This design is a nanobody, a single antibody domain of 118 residues, modelled against the DUF2007 domain-containing protein from a Flavobacteriales bacterium. Both chains are numbered sequentially, so the positions don't follow an antibody numbering scheme. Structures and verdicts alike come from computation; nothing here was measured in a lab.

The target's sequence, which may be one domain of a longer protein: MNNNWVNILSSEDLFKIEIVTQMLKNNKIDAVIINQKDSSYNLFGSSMLYVRREHVEKSIELIQKHNE

The starting nanobody: QVQLVESGGGLVQAGGSLRLSCAASGSTSLITAMGWYRQAPGKERELVAAIELLIGETYYADSVKGRFTISRDNAKNTVYLQMNSLKPEDTAVYYCAADVAGSPYNYWGQGTQVTVSS

The predicted pose of the binder on its target:
């Protein structure tokens, strides 16, 4: 993943990641799920959700509101 | 830039309890997960507990399940590790760590010593 894509959410539960990904896409945010095998840099590492760098802060805000 | 400061370590008798705190400062709105590692002398560092801050997922090492609880203070970017029923094998330096969106590396605190006497 190049520097224009930023990991904002990692989870061991792919279904939760997929639900969040679809919510972001419904809000016109490009989002991609990648399985990352190297967990030495992340506390959670099985499924990783990436968004474009310009959307990081908005994406975090939307996820927080979605999971209230 | 994120800075992490641990507190709450100390000396406690086996069977006792301690609560560790980790306060995050700096660009904290981009922190997506926080957790605790520990390292005893001569041993490899191990992840003890973690919390994913956006969806609330938690992780515990098998060795601490049922005894340790990770939690957070929503208002202050602080996470806690409540350590109950402590055993001598829990003796270690405990490090707070954080995942930050846009950073390829975890951020680490300086560590706090926990010593459990028999």

In the starting model, the second binding loop (CDR2) does most of the work. Binder L54 sits against target L9, I60, I63 and Q64, and its backbone hydrogen-bonds to N67. Binder I55 also touches L9. Binder E57 hydrogen-bonds to S11 and to the backbone of E12, while A50, E52 and Y59 gather around target F44. From CDR1, T32 meets I8 and A33 meets L43 and F44. From CDR3, D99 lies against N42 and L43 and hydrogen-bonds to the backbone of L43, and Y105 rests on Y41. The target thus offers a mostly greasy surface with a few polar spots. This starting design is the first baseline.

Trial 1 is D99K, in CDR3. When you put this swap into the binder, predicted affinity for the target rises plainly, and D99K joins the baseline. The aspartate's contacts with N42 and L43 disappear, and the new lysine hydrogen-bonds to target N7 instead. Lysine's longer reach may be what makes N7 available. Elsewhere L30 picks up target E57, while T32 loses I8.

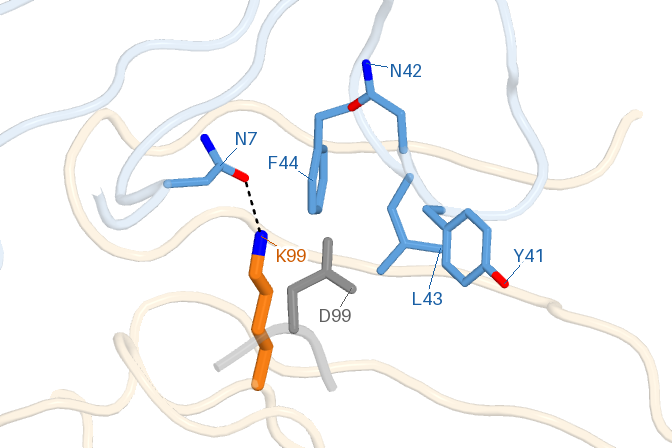
Close-up of D99K, with the old side chain in gray, the new one in orange and target residues N7, Y41, N42, L43 and F44 in blue. Each close-up shows one of several predicted models, with close polar atoms joined by dashes; some don't hold up in repeat predictions, and the text doesn't count them.

Trial 2 pairs E52V with L54M, both in CDR2. Carrying the two swaps, the complex is predicted to be far less stable than the baseline, which stays as it was. Before, E52 touches target L9 and F44, and L54 packs against I60, I63 and Q64. Afterwards the model can't place the binder reliably, so there are no new contacts to read. Losing the negative charge at 52 may contribute, but the pair can't be separated.

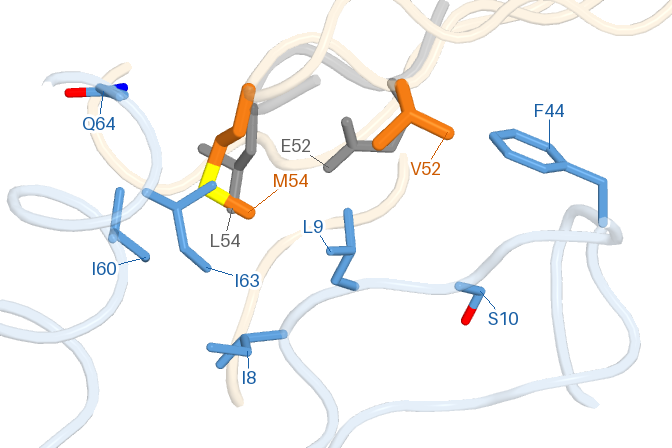
Close-up of L54M and E52V, near target residues I8, L9, S10, F44, I60, I63 and Q64.

Trial 3 combines L54I with K99D, which restores the starting aspartate. Binding-wise, the double variant is predicted to be severely impaired, and the baseline stands. L54 had been nestled against I60, I63 and Q64, and K99 had been hydrogen-bonded to N7; neither new side chain gets a dependable placement. Trial 1 already favored lysine over aspartate at 99, so the reversal probably costs something. How much L54I adds is unclear.

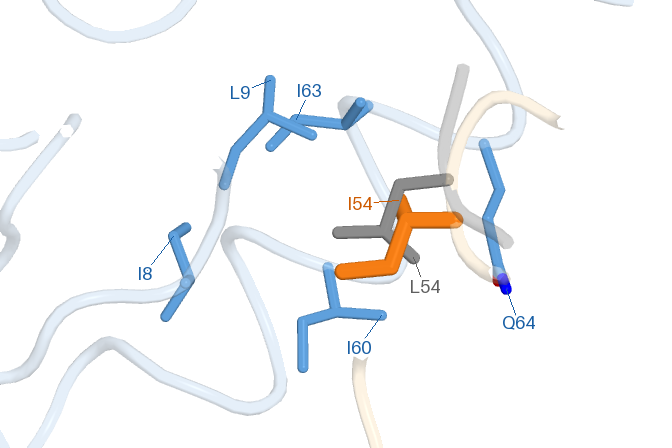
Close-up of L54I, near target residues I8, L9, I60, I63 and Q64.

Trial 4 makes E52T and E57H together. With both swaps in place, target binding is greatly diminished by the model's reckoning, and neither is kept. E52 had been touching L9 and F44, while E57 had been hydrogen-bonded to S11. The predicted arrangement becomes too uncertain to say what replaces them. Both swaps remove an acidic side chain, a plausible common cause, though the trial can't divide the blame.

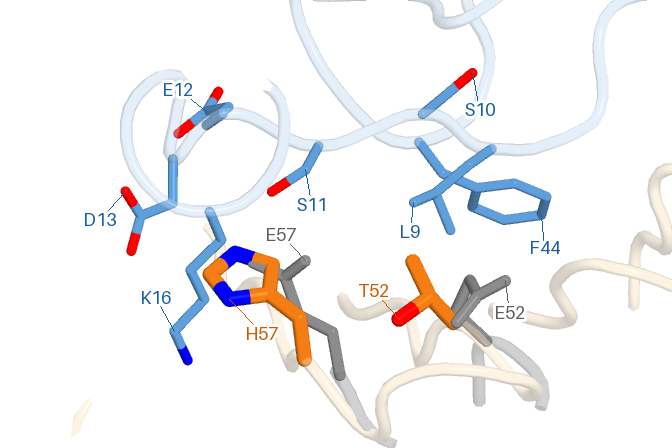
Close-up of E57H and E52T, near target residues L9, S10, S11, E12, D13, K16 and F44.

Trial 5 is I55S, a single swap in CDR2. Its predicted effect on binding, judged against the baseline, is a large reduction, so isoleucine stays. I55 packs against target L9, one greasy side chain on another. Serine is smaller and polar, so it likely offers L9 much less. With the serine in place, the binder's position is no longer modelled with any certainty.

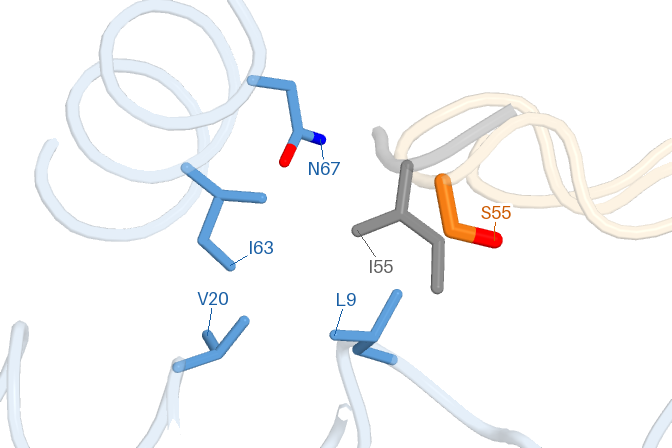
Close-up of I55S, near target residues L9, V20, I63 and N67.

Trial 6 brings A33S in CDR1 and E52D in CDR2. When you put this pair into the binder, predicted affinity for the target rises plainly, and both swaps enter the baseline. S33 keeps the alanine's contact with F44. D52 also stays on F44 but gives up L9, as its side chain is shorter than glutamate's. The contacts show no obvious gain, so they don't explain the improvement, and the trial doesn't say which swap matters.

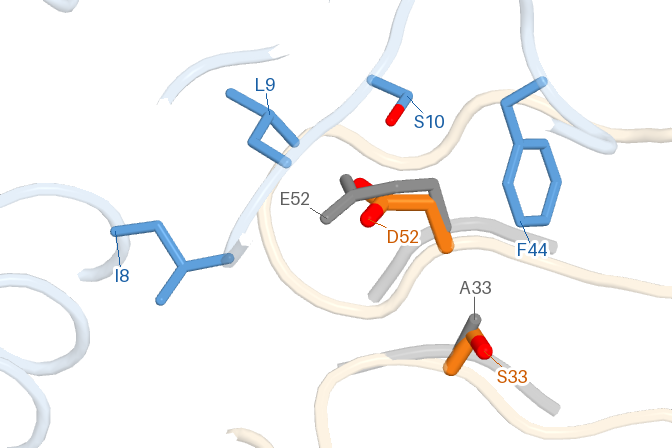
Close-up of E52D and A33S, near target residues I8, L9, S10 and F44.

Trial 7 is E57Y, again in CDR2. Carrying it, the complex is predicted to be far less stable than the baseline, which keeps its glutamate. In the baseline, E57 hydrogen-bonds to target S11 and forms a salt bridge with K16. Tyrosine carries no negative charge to pair with that lysine, which probably accounts for part of the loss. Its own contacts can't be read, because the predicted placement is unreliable.

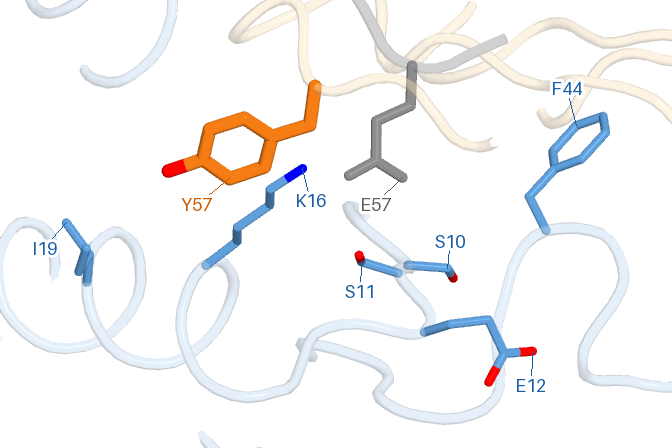
Close-up of E57Y, near target residues S10, S11, E12, K16, I19 and F44.

Trial 8 is T32S, in CDR1. Binding-wise, this variant is predicted to be severely impaired, and threonine remains. T32 rests on target I60. Serine lacks threonine's methyl group, so it has less greasy surface to offer an isoleucine. That fits the direction of the result, though so small a trim hardly explains its size. The model finds no trustworthy pose for the serine version.

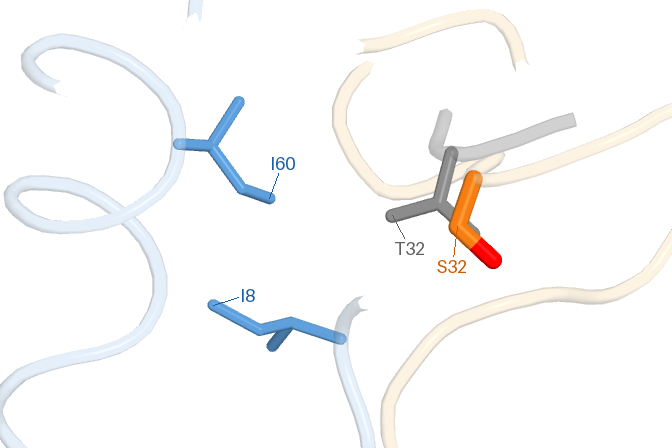
Close-up of T32S, near target residues I8 and I60.

Trial 9 is D52N, nearly a pure test of charge, since the two side chains are so alike in size. Target binding is predicted to be plainly diminished, and the swap is dropped. N52 still lies against F44, just as D52 did, and Y59 even adds a contact with F44. With packing preserved, the missing negative charge is the likeliest reason, although no contact listed for D52 shows what that charge does.

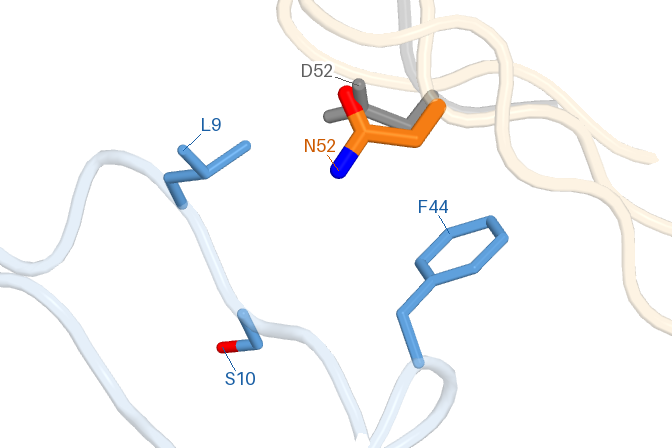
Close-up of D52N, near target residues L9, S10 and F44.

Trial 10 sets L53D in CDR2 alongside G102W in CDR3. Their joint effect on predicted binding, judged against the baseline, is a large reduction, and neither is carried forward. Both original residues sit at the edge of the interface: L53 only grazes target Q64, and G102 only grazes V6 and R53. Tryptophan is far bulkier than glycine and may not fit there, but the swaps weren't tried apart and the resulting pose is uncertain.

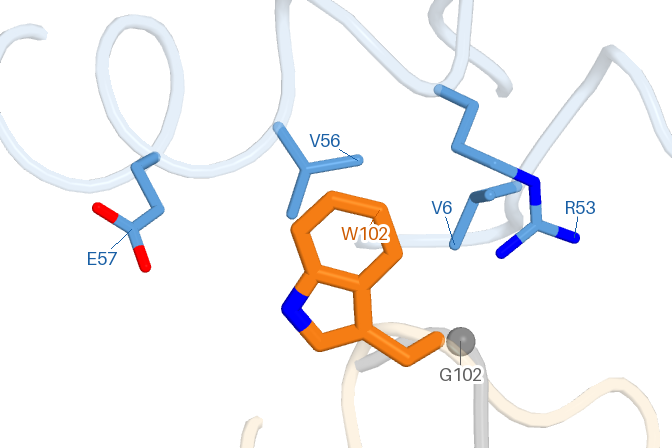
Close-up of G102W, near target residues V6, R53, V56 and E57.

Trial 11 joins L30F in CDR1 with A50P in CDR2. When you put both into the binder, predicted affinity for the target falls plainly, and the baseline doesn't change. Taken alone, the new side chains look productive: F30 keeps target E57 and adds I60, and P50 keeps F44 and adds L43. But S33 loses F44, L47 loses L43, and binder E57 ends up near target D13. Those two negative charges should repel, which may be part of the cost.

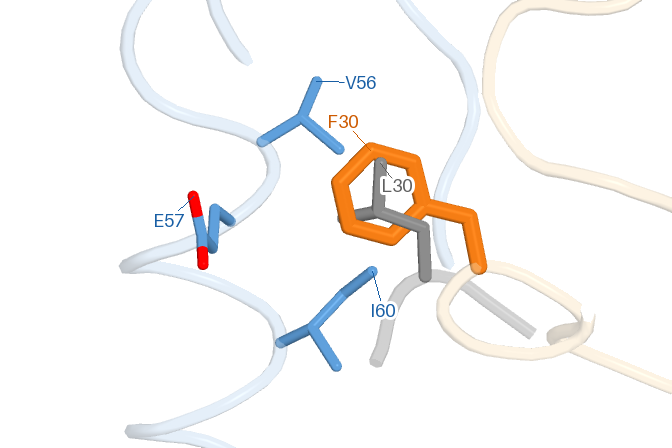
Close-up of L30F, near target residues V56, E57 and I60.

Trial 12 is D52F. Carrying it, the complex is predicted to be far less stable than the baseline, and aspartate stays. An aromatic ring beside F44 might sound attractive, yet phenylalanine also removes the acid, as asparagine did in trial 9, and adds bulk. Either could hurt here. The model doesn't settle on a pose that would show where the ring goes.

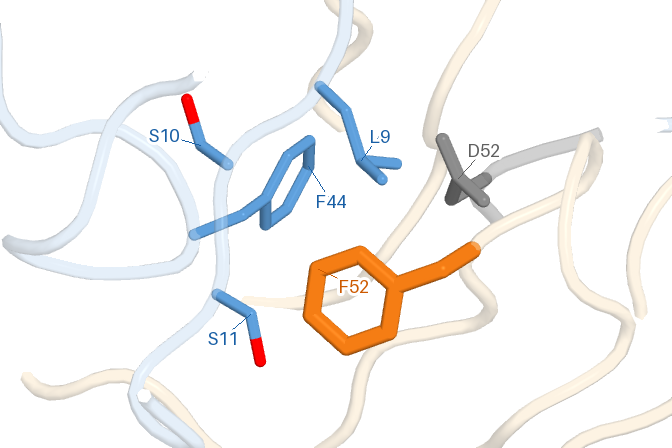
Close-up of D52F, near target residues L9, S10, S11 and F44.

Trial 13 is M34V, at a CDR1 position with no steady target contact before or after the swap. Binding-wise, the variant is predicted to be plainly improved, and valine joins the baseline. Any benefit must be indirect, perhaps through small shifts in the binder itself. Around it, S29 gains a hydrogen bond to target E57, the backbone of L53 gains one to Q64, and L54 regains L9, while A50 loses F44.

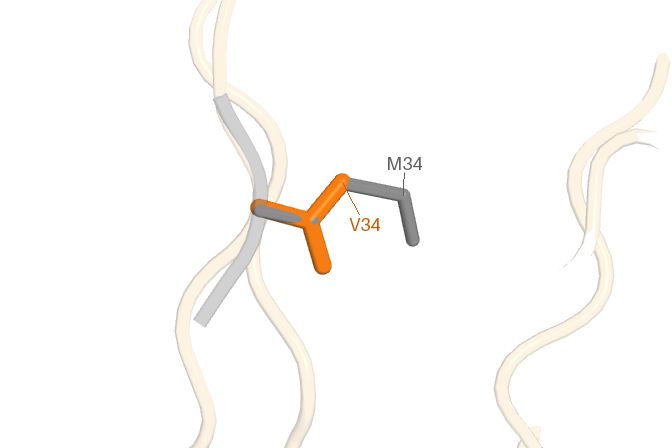
Close-up of M34V, where no target residue is close enough to be drawn.

Trial 14 pairs L30R with L54I. Target binding is predicted to be greatly diminished, and both swaps are left out. On paper the contacts look rich: R30 forms a salt bridge with target E57, packs on V56 and hydrogen-bonds to the backbone of R53, while I54 keeps all four of leucine's partners, I8, L9, I60 and I63. One warning sign is that R30 also sits near the side chain of R53, and like charges repel. That alone may not account for so large a drop.

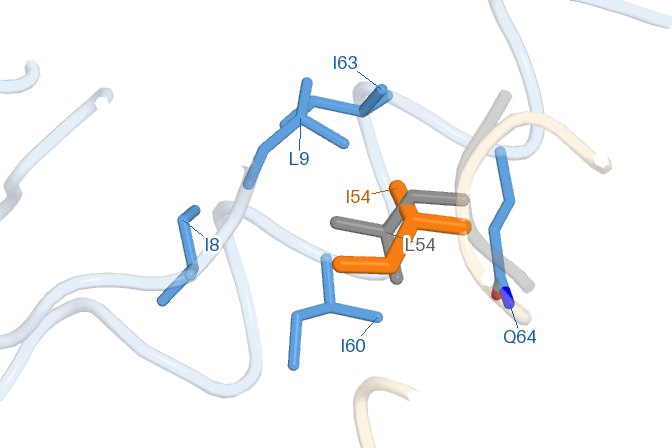
Close-up of L54I, near target residues I8, L9, I60, I63 and Q64.

Trial 15 puts T58I and Y59V side by side in CDR2. Their joint effect on predicted binding, judged against the baseline, is a plain improvement, and both are kept. I58 merely brushes F44, as T58 did. V59 packs properly on F44, where Y59 had only grazed it and L43, so the smaller greasy side chain may suit this spot better. A50 also regains F44, the backbone of L54 regains N67, and K99 regains N7.

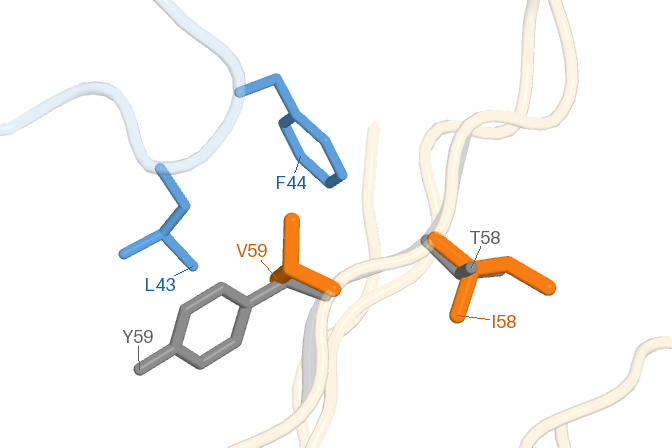
Close-up of Y59V and T58I, near target residues L43 and F44.

Trial 16 combines L54P with V59I. When you put them into the binder, predicted affinity for the target falls sharply, and the baseline holds. I59 keeps F44 and adds L43. P54 touches L9 and I63, but the contact with I60 and the backbone hydrogen bond to N67 are gone. Those losses are the likelier cause, though the swaps weren't tested separately. New contacts from S29, T32 and I55 don't make up the difference.

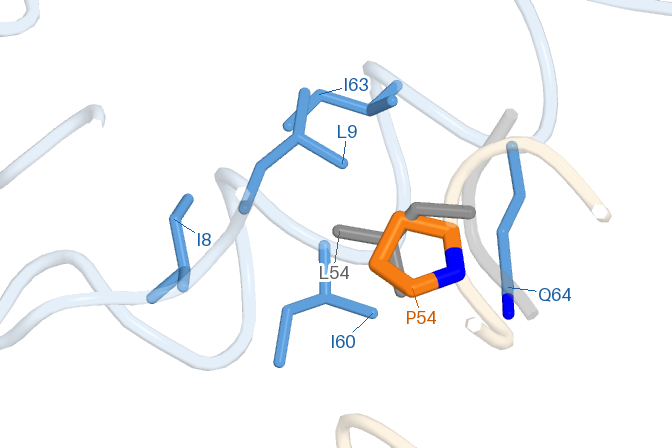
Close-up of L54P, near target residues I8, L9, I60, I63 and Q64.

The best design overall is therefore the one from trial 15, which carries A33S, M34V, E52D, T58I, Y59V and D99K. It is predicted to bind far better than the starting nanobody, though whether it binds at all is unknown.

The final nanobody: QVQLVESGGGLVQAGGSLRLSCAASGSTSLITSVGWYRQAPGKERELVAAIDLLIGEIVYADSVKGRFTISRDNAKNTVYLQMNSLKPEDTAVYYCAAKVAGSPYNYWGQGTQVTVSS

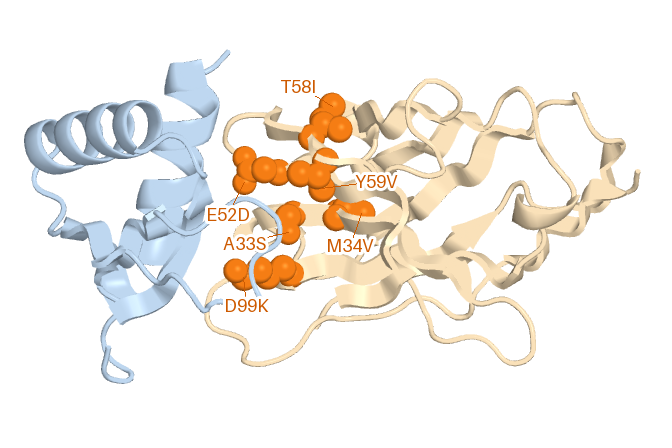
The whole final complex, with the target in pale blue, the binder in pale orange and the side chains that differ from the start as orange spheres.

What does this target want from a binder? The predictions favor a greasy CDR2 tip with acids beside it. Position 55 needs a greasy side chain for L9; serine there fares far worse. Position 54 holds leucine against I60 and I63, with its backbone bonded to N67. Methionine, isoleucine and proline all appear in failing pairs, so leucine is the safer choice, but no trial isolates it.

Position 57 calls for glutamate, which reaches both S11 and K16. Tyrosine alone is far worse, and histidine fails in a pair. Position 52 favors an acid beside F44: asparagine and phenylalanine each lose ground to aspartate, and valine and threonine fail in company. The preference for aspartate over glutamate is less certain, since it arrived with A33S.

Around F44, small or medium side chains serve well: serine at 33, alanine at 50 and valine at 59, although none of these was tested alone. Threonine at 32 suits I60 better than serine does, and lysine at 99 finds N7 where aspartate doesn't. Valine at 34 helps without touching the target, a reminder that supporting positions count too.

As for what to avoid, the predictions speak against removing the acids at 52 and 57 or putting a polar serine at 55. They also advise caution about positive charge near R53 and bulk at 102, though both of those warnings come from paired swaps. Above all, extra contacts are no guarantee: trials 11, 14 and 16 all gained some and still ranked lower.